This site on a bacterial Roadblock/LC7 family protein poses a problem of mixed chemistry. Aromatic and aliphatic side chains lie among charged groups and exposed loop backbone, so a binder must cover greasy surface without leaving polar atoms buried and unpaired. The binder here is a nanobody, followed through a ranked series of variants. All structures are computed, and each binding outcome is a prediction from the modeled interface, not a measurement.

Target sequence: MVPNKNTYTKTGSAELTKILAEMNEKGSFAISVLTDLQGFPIAYATTEGYDPERQAAVVAMVQKTAIQVKNHLGMGQTDEVCLFDEEGCRLVSRTFRVKNYELILALQIPDKHQSYRSLMNHSIKSIQRVWKL

Starting nanobody: EVQLVESGGGLVQPGGSLTLSCAASGFTISDLIMAWYRQAPGKKRELVAGIFRGGTPFYMDSVKGRFTISRDNAKNSVYLQMNSLRAEDTAVYYCATYLGVDGDDGPDVFRLWGQGTLVTVSS

Here is the predicted structure of the unmutated complex.
């Protein structure tokens, strides 16, 4: 069912953006993006010097590659993809479901010692609570 | 009622050009990220291009350099200029966005599609 049209807000992703920004602050993450499986950037939160457009494009490429790897190796459904460079900066993406949607939460972690799993889990649950249709 | 309506599809020869339009009604697109998707026969719907609220575009690799997305917030419309068309561009093209609204029990988010417009690239 479509919500009442007279209550549309110009920041339909505002609550999602708030969740991502709070996650970034607590975890010292450089950028986070919420996309659909095709890489459409539904919401994002970023720090100076990081480009949400570039991250969304990378998320789409990573998901395409993960599907190819899964198919070639006979692996099950991908839960998490993690790429890291020689300095330990990481790109982490997780696929999750909410209602009829499959979504991807992706973030960059500059500090190789920073943990992320608990914060991502909490943020995914928060996204699921505000996503009603 | 909220709606996206695509137009501009048709038959075109390889190497040709088409411009697709997407008109929004019942809501204002100026603060939204807008996108074009396409679905070829027997294939899943795929993202083609999108445009951030400030007008910065993004493209999937398959169309980069050939397609240009733009928006005209005053006309509440989004456009896709398609150049150097190839047979593999044959598909139904859909305009899409994610809308958020304030509901009685908090904010809500949903995806809105248009009805689609058919592009056929054939000699």

Numbering runs sequentially along each chain, not by an antibody scheme, and residues belong to the nanobody unless assigned to the target. Each trial is compared with the working design, the best variant up to that point.

## Trial 1: Position 107

Pro107 to Leu changes a CDR3 residue that rests against target Glu15. Computed binding goes up, and the substitution is kept. Leu107 forms a backbone-to-backbone hydrogen bond with target Val130. Proline lacks an amide hydrogen and restricts the chain, so replacing it probably frees the loop to pair with the target.

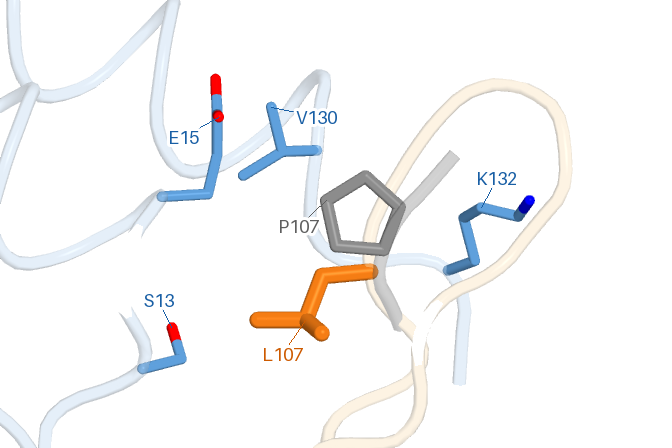
Pro107 to Leu near target Glu15, Val130 and Lys132, with the old side chain gray, the new one orange and target residues blue. In every panel, a dashed line is a polar contact in that particular model; some don't hold up in repeat predictions, and the text doesn't count them.

## Trial 2: Position 33

In CDR1, Ile33 to Tyr replaces a side chain touching target Phe40, Pro41 and Tyr44. The change is predicted to be severely damaging, and Ile33 stays. No reliable bound arrangement emerges, perhaps because the long, rigid ring cannot fit where isoleucine does.

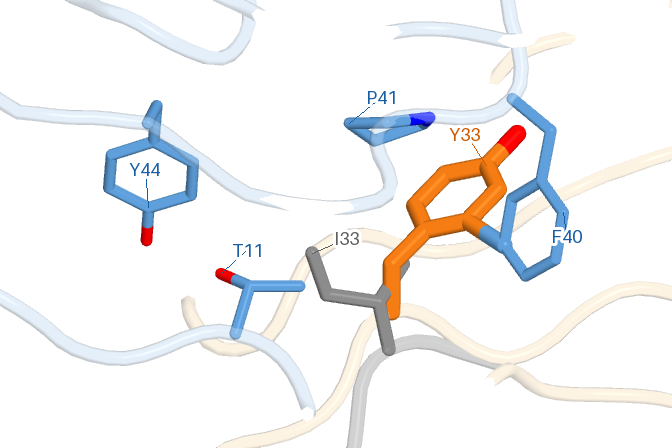
Ile33 to Tyr beside target Phe40, Pro41 and Tyr44.

## Trial 3: Position 109

Val109 to Tyr alters the CDR3 residue lying against target Trp131. Computed binding drops sharply, so valine remains. The variant cannot be placed with confidence, which suggests limited room here: a neighboring tryptophan does not guarantee space for another ring.

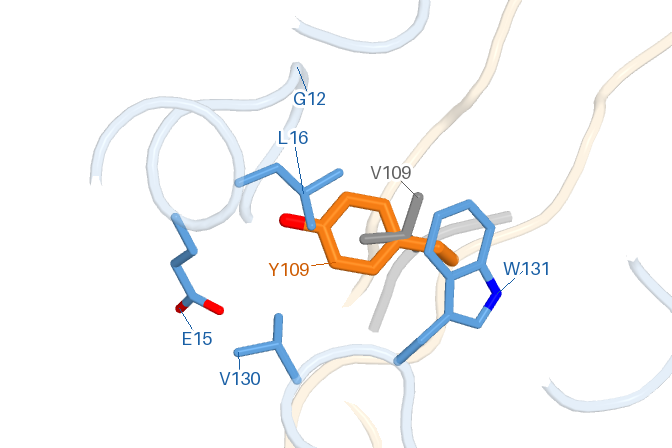
Val109 to Tyr near target Leu16, Val130 and Trp131.

## Trial 4: Positions 98 and 111

Tyr98 to His and Arg111 to Trp both fall in CDR3. Tyr98 hydrogen-bonds to target Asp36 and, through backbone, Thr11, while contacting target Phe40, Ile42, Tyr101 and Trp131. Arg111 lies against target Tyr101 and shares a backbone hydrogen bond with it.

The pair is predicted to impair binding greatly and is dropped. The modeled complex is too uncertain to inspect. Histidine may lack tyrosine's reach, or tryptophan may crowd its neighbors.

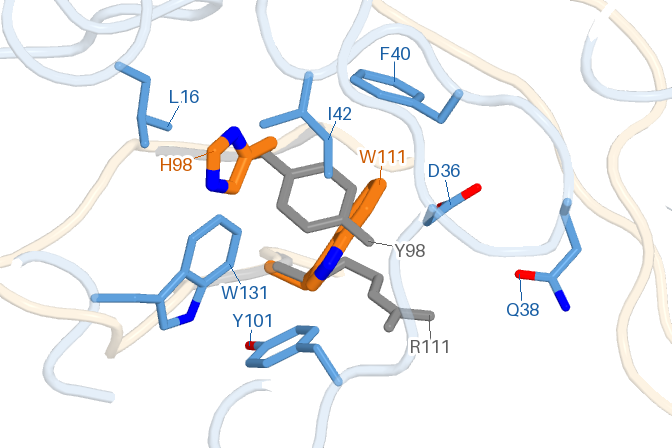
Tyr98 to His and Arg111 to Trp, laid onto the earlier design's pose near target Asp36, Phe40 and Tyr101.

## Trial 5: Positions 52 and 99

Phe52 to Tyr in CDR2 accompanies Leu99 to Glu in CDR3. Phe52 covers target Pro41, Tyr44 and Glu53, while Leu99 grazes target Thr9 and Lys10. This variant is expected to be a much weaker binder and is set aside. It finds no dependable position on the target. Both substitutions add polar groups, and either could be costly to remove from water.

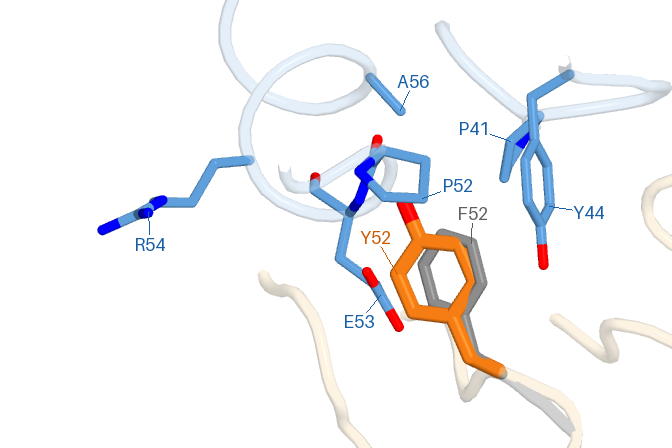
Phe52 to Tyr, laid onto the earlier design's pose beside target Pro41, Tyr44 and Glu53.

## Trial 6: Positions 96 and 97

Ala96 to Leu and Thr97 to Phe enlarge the base of CDR3. Both original residues brush target Phe40, and Thr97 also grazes target Thr11. Computed binding falls steeply, and neither is kept. There is no trustworthy complex to examine, but the added bulk may distort the foot of the loop.

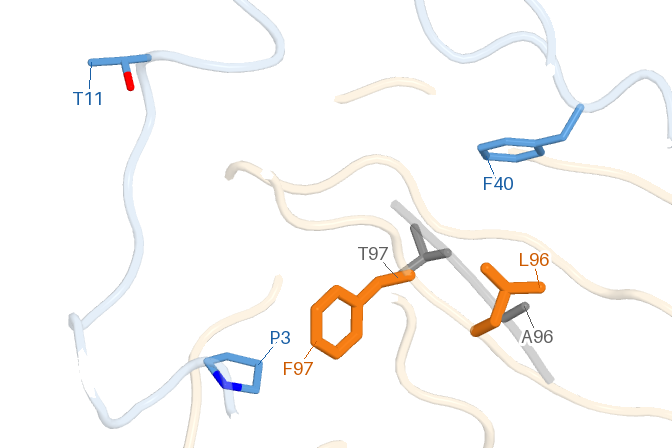
Ala96 to Leu and Thr97 to Phe near target Thr11 and Phe40.

## Trial 7: Positions 100 and 109

Gly100 to Tyr and Val109 to Phe add rings to CDR3. Gly100 pairs its backbone with that of target Lys10, and Val109 touches target Trp131. The combination is predicted to impair binding and is not retained.

Tyr100 reaches target Gly12 and Ser13, and Phe109 still meets target Trp131, but the backbone bond disappears. Given trial 3, the ring at 109 is a plausible cause, though it is not tested alone.

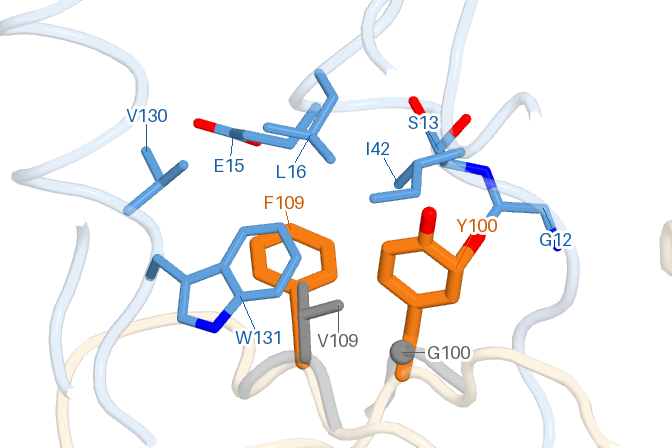
Gly100 to Tyr and Val109 to Phe near target Gly12, Ser13 and Trp131.

## Trial 8: Positions 27 and 111

Phe27 to Leu changes a CDR1 residue skimming target Thr9, and Arg111 to Leu changes the CDR3 residue held against target Tyr101 with a backbone hydrogen bond. Together they are predicted to be advantageous, and both enter the working design.

Leu27 settles against target Tyr8, while Leu111 scarcely reaches target Tyr101. Framework Leu47 gains a backbone hydrogen bond to target Gln38, and Tyr98 loses touch with target Trp131. The benefit may come from either leucine or from this wider adjustment.

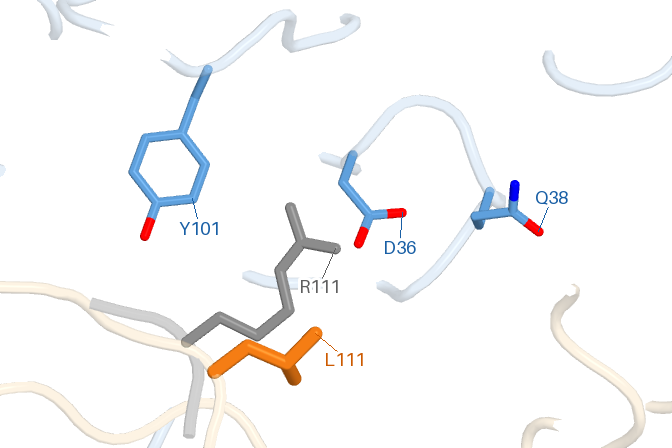
Arg111 to Leu beside target Asp36, Gln38 and Tyr101.

## Trial 9: Positions 56 and 98

Thr56 to Ala comes with Tyr98 to Leu. Thr56, in CDR2, hydrogen-bonds to target Glu53 and touches target Arg54. Tyr98 bonds to target Asp36 amid target Phe40, Ile42 and Tyr101. Computed binding goes far down, so both original residues stay.

No convincing complex forms in the model. Each substitution removes a hydroxyl from beside an acidic partner, a likely cost. Trial 4 also points to Tyr98, although neither trial isolates it.

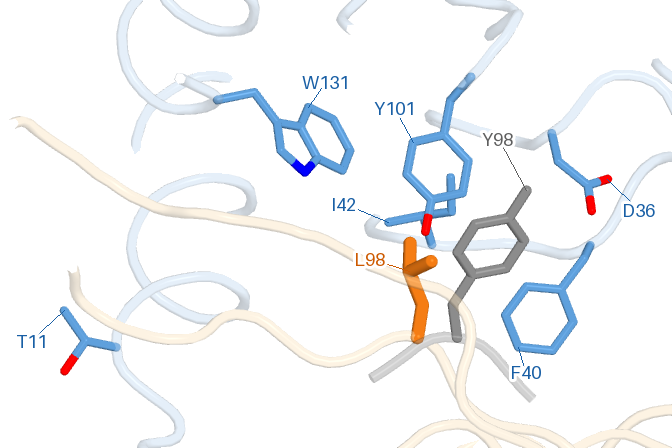
Tyr98 to Leu among target Asp36, Phe40, Ile42 and Tyr101.

## Trial 10: Positions 100 and 111

Gly100 to Phe is paired with Leu111 to Arg. Gly100 now bonds to the backbone of target Thr9, and Leu111 only brushes target Tyr101. The variant is expected to be a stronger binder and becomes the working design.

Phe100 preserves the backbone bond and lays its ring against target Gly12, Ser13 and Ile42. Arg111 makes a salt bridge with target Asp36 and a backbone hydrogen bond to target Tyr101, while Val109 gains backbone pairing with target Leu133. Added packing and polar bonding may both contribute.

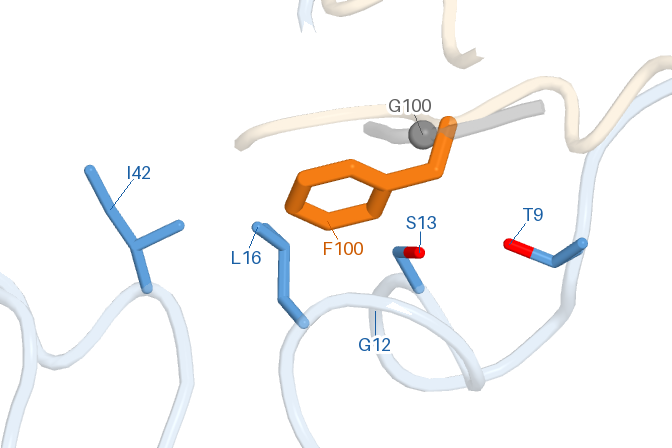
Gly100 to Phe near target Thr9, Gly12, Ser13 and Ile42.

## Trial 11: Position 96

Ala96 to Trp puts a double ring where a methyl group grazes target Phe40. It is predicted to be highly damaging, and alanine stays. Trp96 does contact target Phe40, but framework Tyr37 loses that contact and Arg111 loses its salt bridge. As may happen in trial 6, bulk here appears to disturb neighboring interactions.

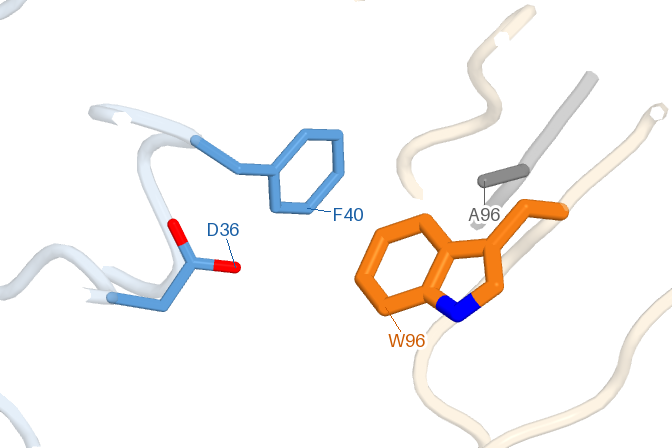
Ala96 to Trp beside target Asp36 and Phe40.

## Trial 12: Position 52

Phe52 to Arg brings a positive charge to the CDR2 position covering target Pro41, Tyr44 and Glu53. Computed binding goes down by a wide margin, and Phe52 is retained. Arg52 touches only target Glu53, with no salt bridge, and Tyr37 loses its hydrogen bond to target Asp36. Despite the nearby acid, this patch seems to favor a nonpolar ring.

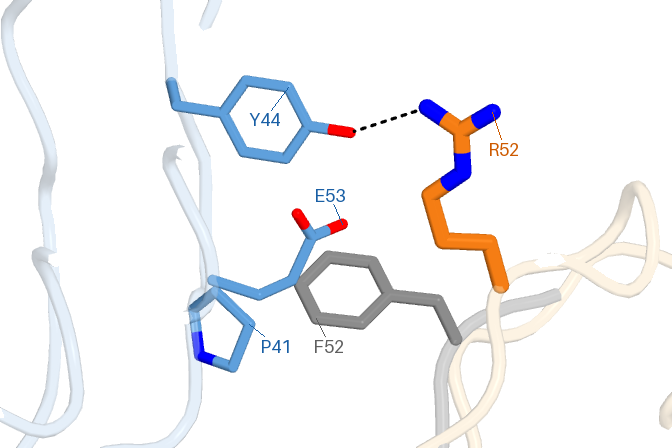
Phe52 to Arg beside target Pro41, Tyr44 and Glu53.

## Trial 13: Positions 101 and 110

Val101 to Phe and Phe110 to Thr alter CDR3 where it meets the target's chain ends. Val101 touches target Pro3, Thr7 and Tyr8, and Phe110 touches target Met1, Pro3 and Leu133. The pair is predicted to be tolerated, with binding about level, and the working design is unchanged.

Phe101 retains contact with target Tyr8, while Thr110 merely skims target Tyr101. The lost contacts may matter little, or the substitutions may offset each other.

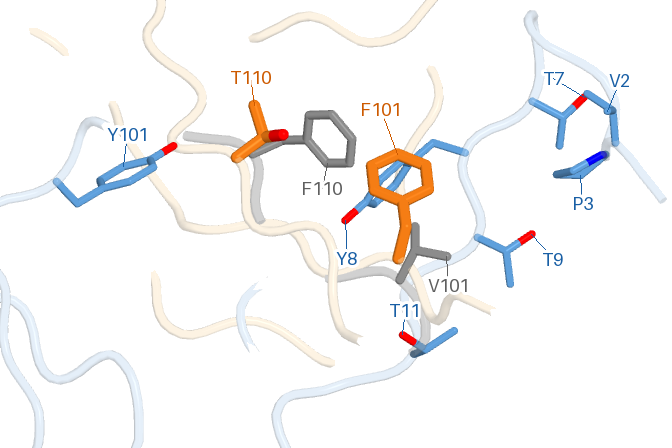
Val101 to Phe and Phe110 to Thr near target Pro3, Tyr8 and Tyr101.

## Trial 14: Positions 99 and 105

Leu99 to Phe and Asp105 to Trp make CDR3 more aromatic. Leu99 lies against target Pro3 and Tyr8, and Asp105 lightly touches target Lys132. Computed binding goes down, and both are discarded. Phe99 adds target Val2 to its partners and Trp105 rests on target Lys132, so the contacts do not explain the decline.

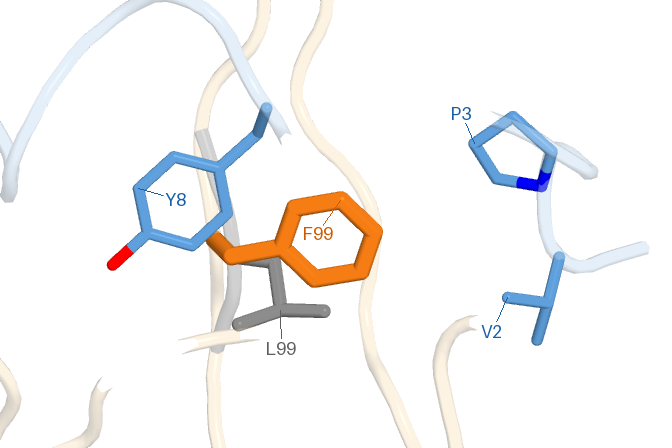
Leu99 to Phe near target Val2, Pro3 and Tyr8.

## Trial 15: Positions 101 and 111

Val101 to Tyr is combined with Arg111 to Tyr. Val101 contacts target Pro3, Thr7 and Tyr8, while Arg111 has its salt bridge to target Asp36 and backbone bond to target Tyr101. A weaker binder is expected, so the working design stands.

The nanobody's Tyr101 touches only target Tyr8, and Tyr111 makes neither of arginine's bonds. Val109 also loses its pairing with target Leu133. Any of these losses could contribute.

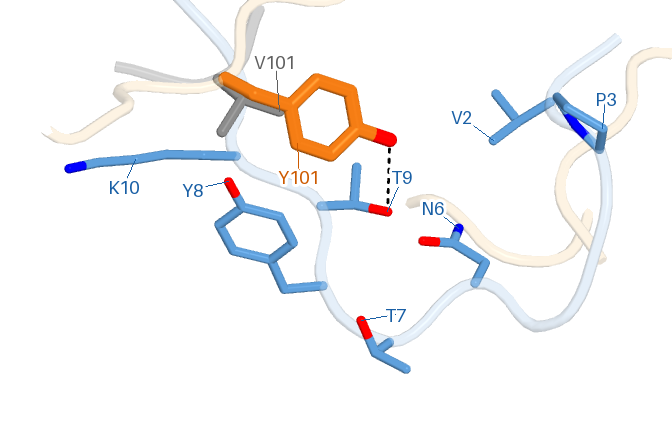
Val101 to Tyr near target Pro3, Thr7 and Tyr8.

## Trial 16: Positions 31 and 57

Asp31 to Glu lengthens a CDR1 residue resting on target Lys10, and Pro57 to Leu replaces a CDR2 residue grazing target Glu53. The pair is predicted to be damaging and is left behind. Glu31 only brushes target Thr11, and Leu57 has no lasting partner. The lost lysine contact or a looser CDR2 could be responsible.

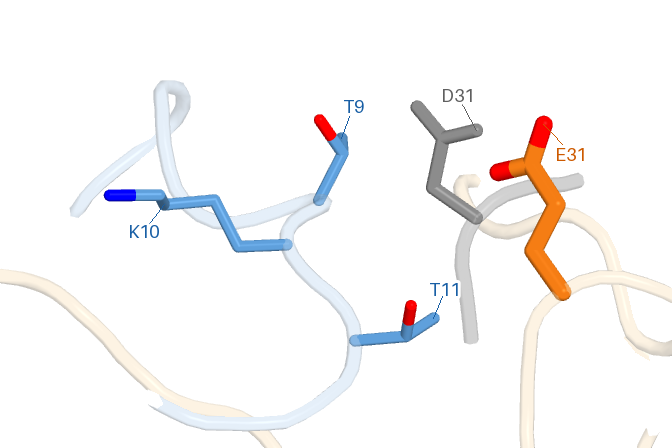
Asp31 to Glu beside target Thr9, Lys10 and Thr11.

## Trial 17: Positions 32 and 53

Leu32 to Val in CDR1 accompanies Arg53 to Asn in CDR2. Leu32 skims target Lys10, while Arg53 hydrogen-bonds to target Tyr44 and the backbone of target Thr11. The substitutions are predicted to improve binding, and both are carried forward.

Val32 and Asn53 only graze target Lys10 and Thr11, respectively, and Arg111 trades its salt bridge for contact with target Tyr101. These contacts offer no clear reason for the gain.

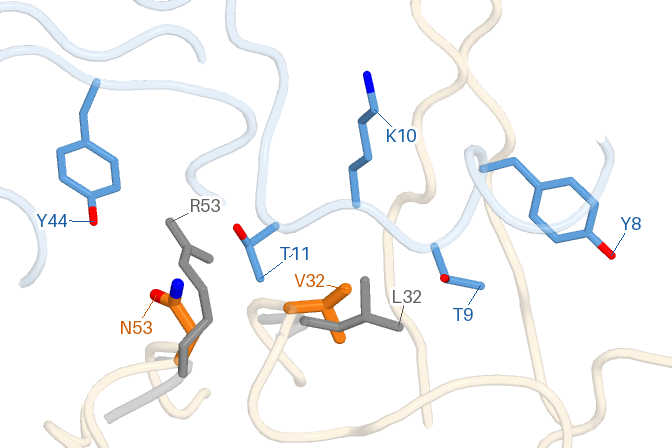
Leu32 to Val and Arg53 to Asn near target Lys10, Thr11 and Tyr44.

## Trial 18: Positions 56 and 107

Thr56 to Val comes with Leu107 to Pro. Thr56 touches target Glu53, while Leu107 contacts target Ser13 and Leu16 and pairs with the backbone of target Val130 and Lys132. Computed binding falls heavily, and neither is adopted.

The nanobody shifts: Val56 meets target Pro52 and Gln55, Pro107 meets target Gly12, and Tyr37 loses its bond to target Asp36. Proline's loss of backbone pairing fits trial 1, though Val56 may share the blame.

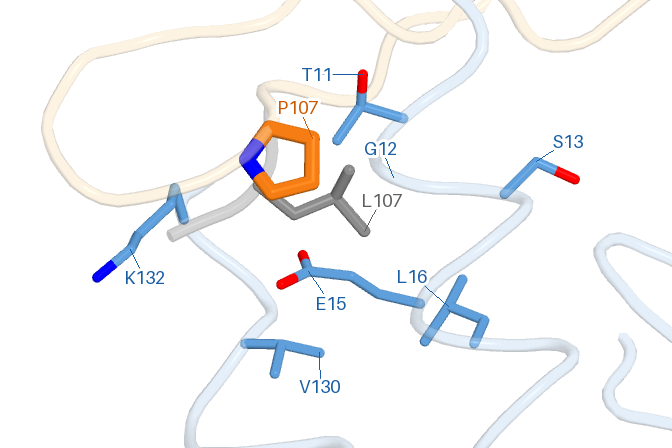
Leu107 to Pro near target Ser13, Leu16, Val130 and Lys132.

## What the predictions favor

The best design overall comes from trial 17 and is predicted to bind far better than the start, with a confidently modeled interface. It carries Phe27 to Leu, Leu32 to Val, Arg53 to Asn, Gly100 to Phe and Pro107 to Leu.

Final nanobody: EVQLVESGGGLVQPGGSLTLSCAASGLTISDVIMAWYRQAPGKKRELVAGIFNGGTPFYMDSVKGRFTISRDNAKNSVYLQMNSLRAEDTAVYYCATYLFVDGDDGLDVFRLWGQGTLVTVSS

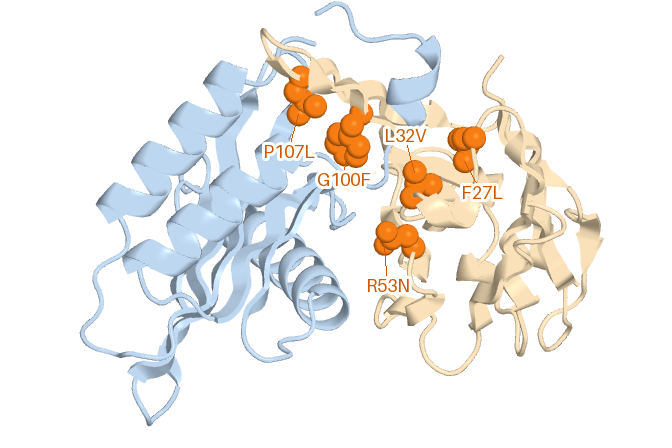
The final complex, with the target pale blue, the nanobody pale orange and side chains that differ from the start as orange spheres.

The predictions favor a closely fitted, largely nonpolar cover over target Phe40 and Pro41, supplied by Ile33, Ala35, Tyr37, Phe52 and Phe58. Beside it, Tyr37 and Tyr98 combine ring packing with hydrogen bonds to target Asp36. CDR3 does best with a residue at 107 that can pair with the target's backbone, as leucine does, and a compact valine at 109 against target Trp131. Leu27, Val32, Asn53 and Phe100 are supported only as members of pairs, and both leucine and arginine at 111 appear in favorable variants.

The predictions disfavor extra bulk at 33, 96 and 109, arginine at 52, proline at 107 and, less certainly, replacing Tyr98. On this surface they favor side chains sized to the available space, with the backbone left free to hydrogen-bond.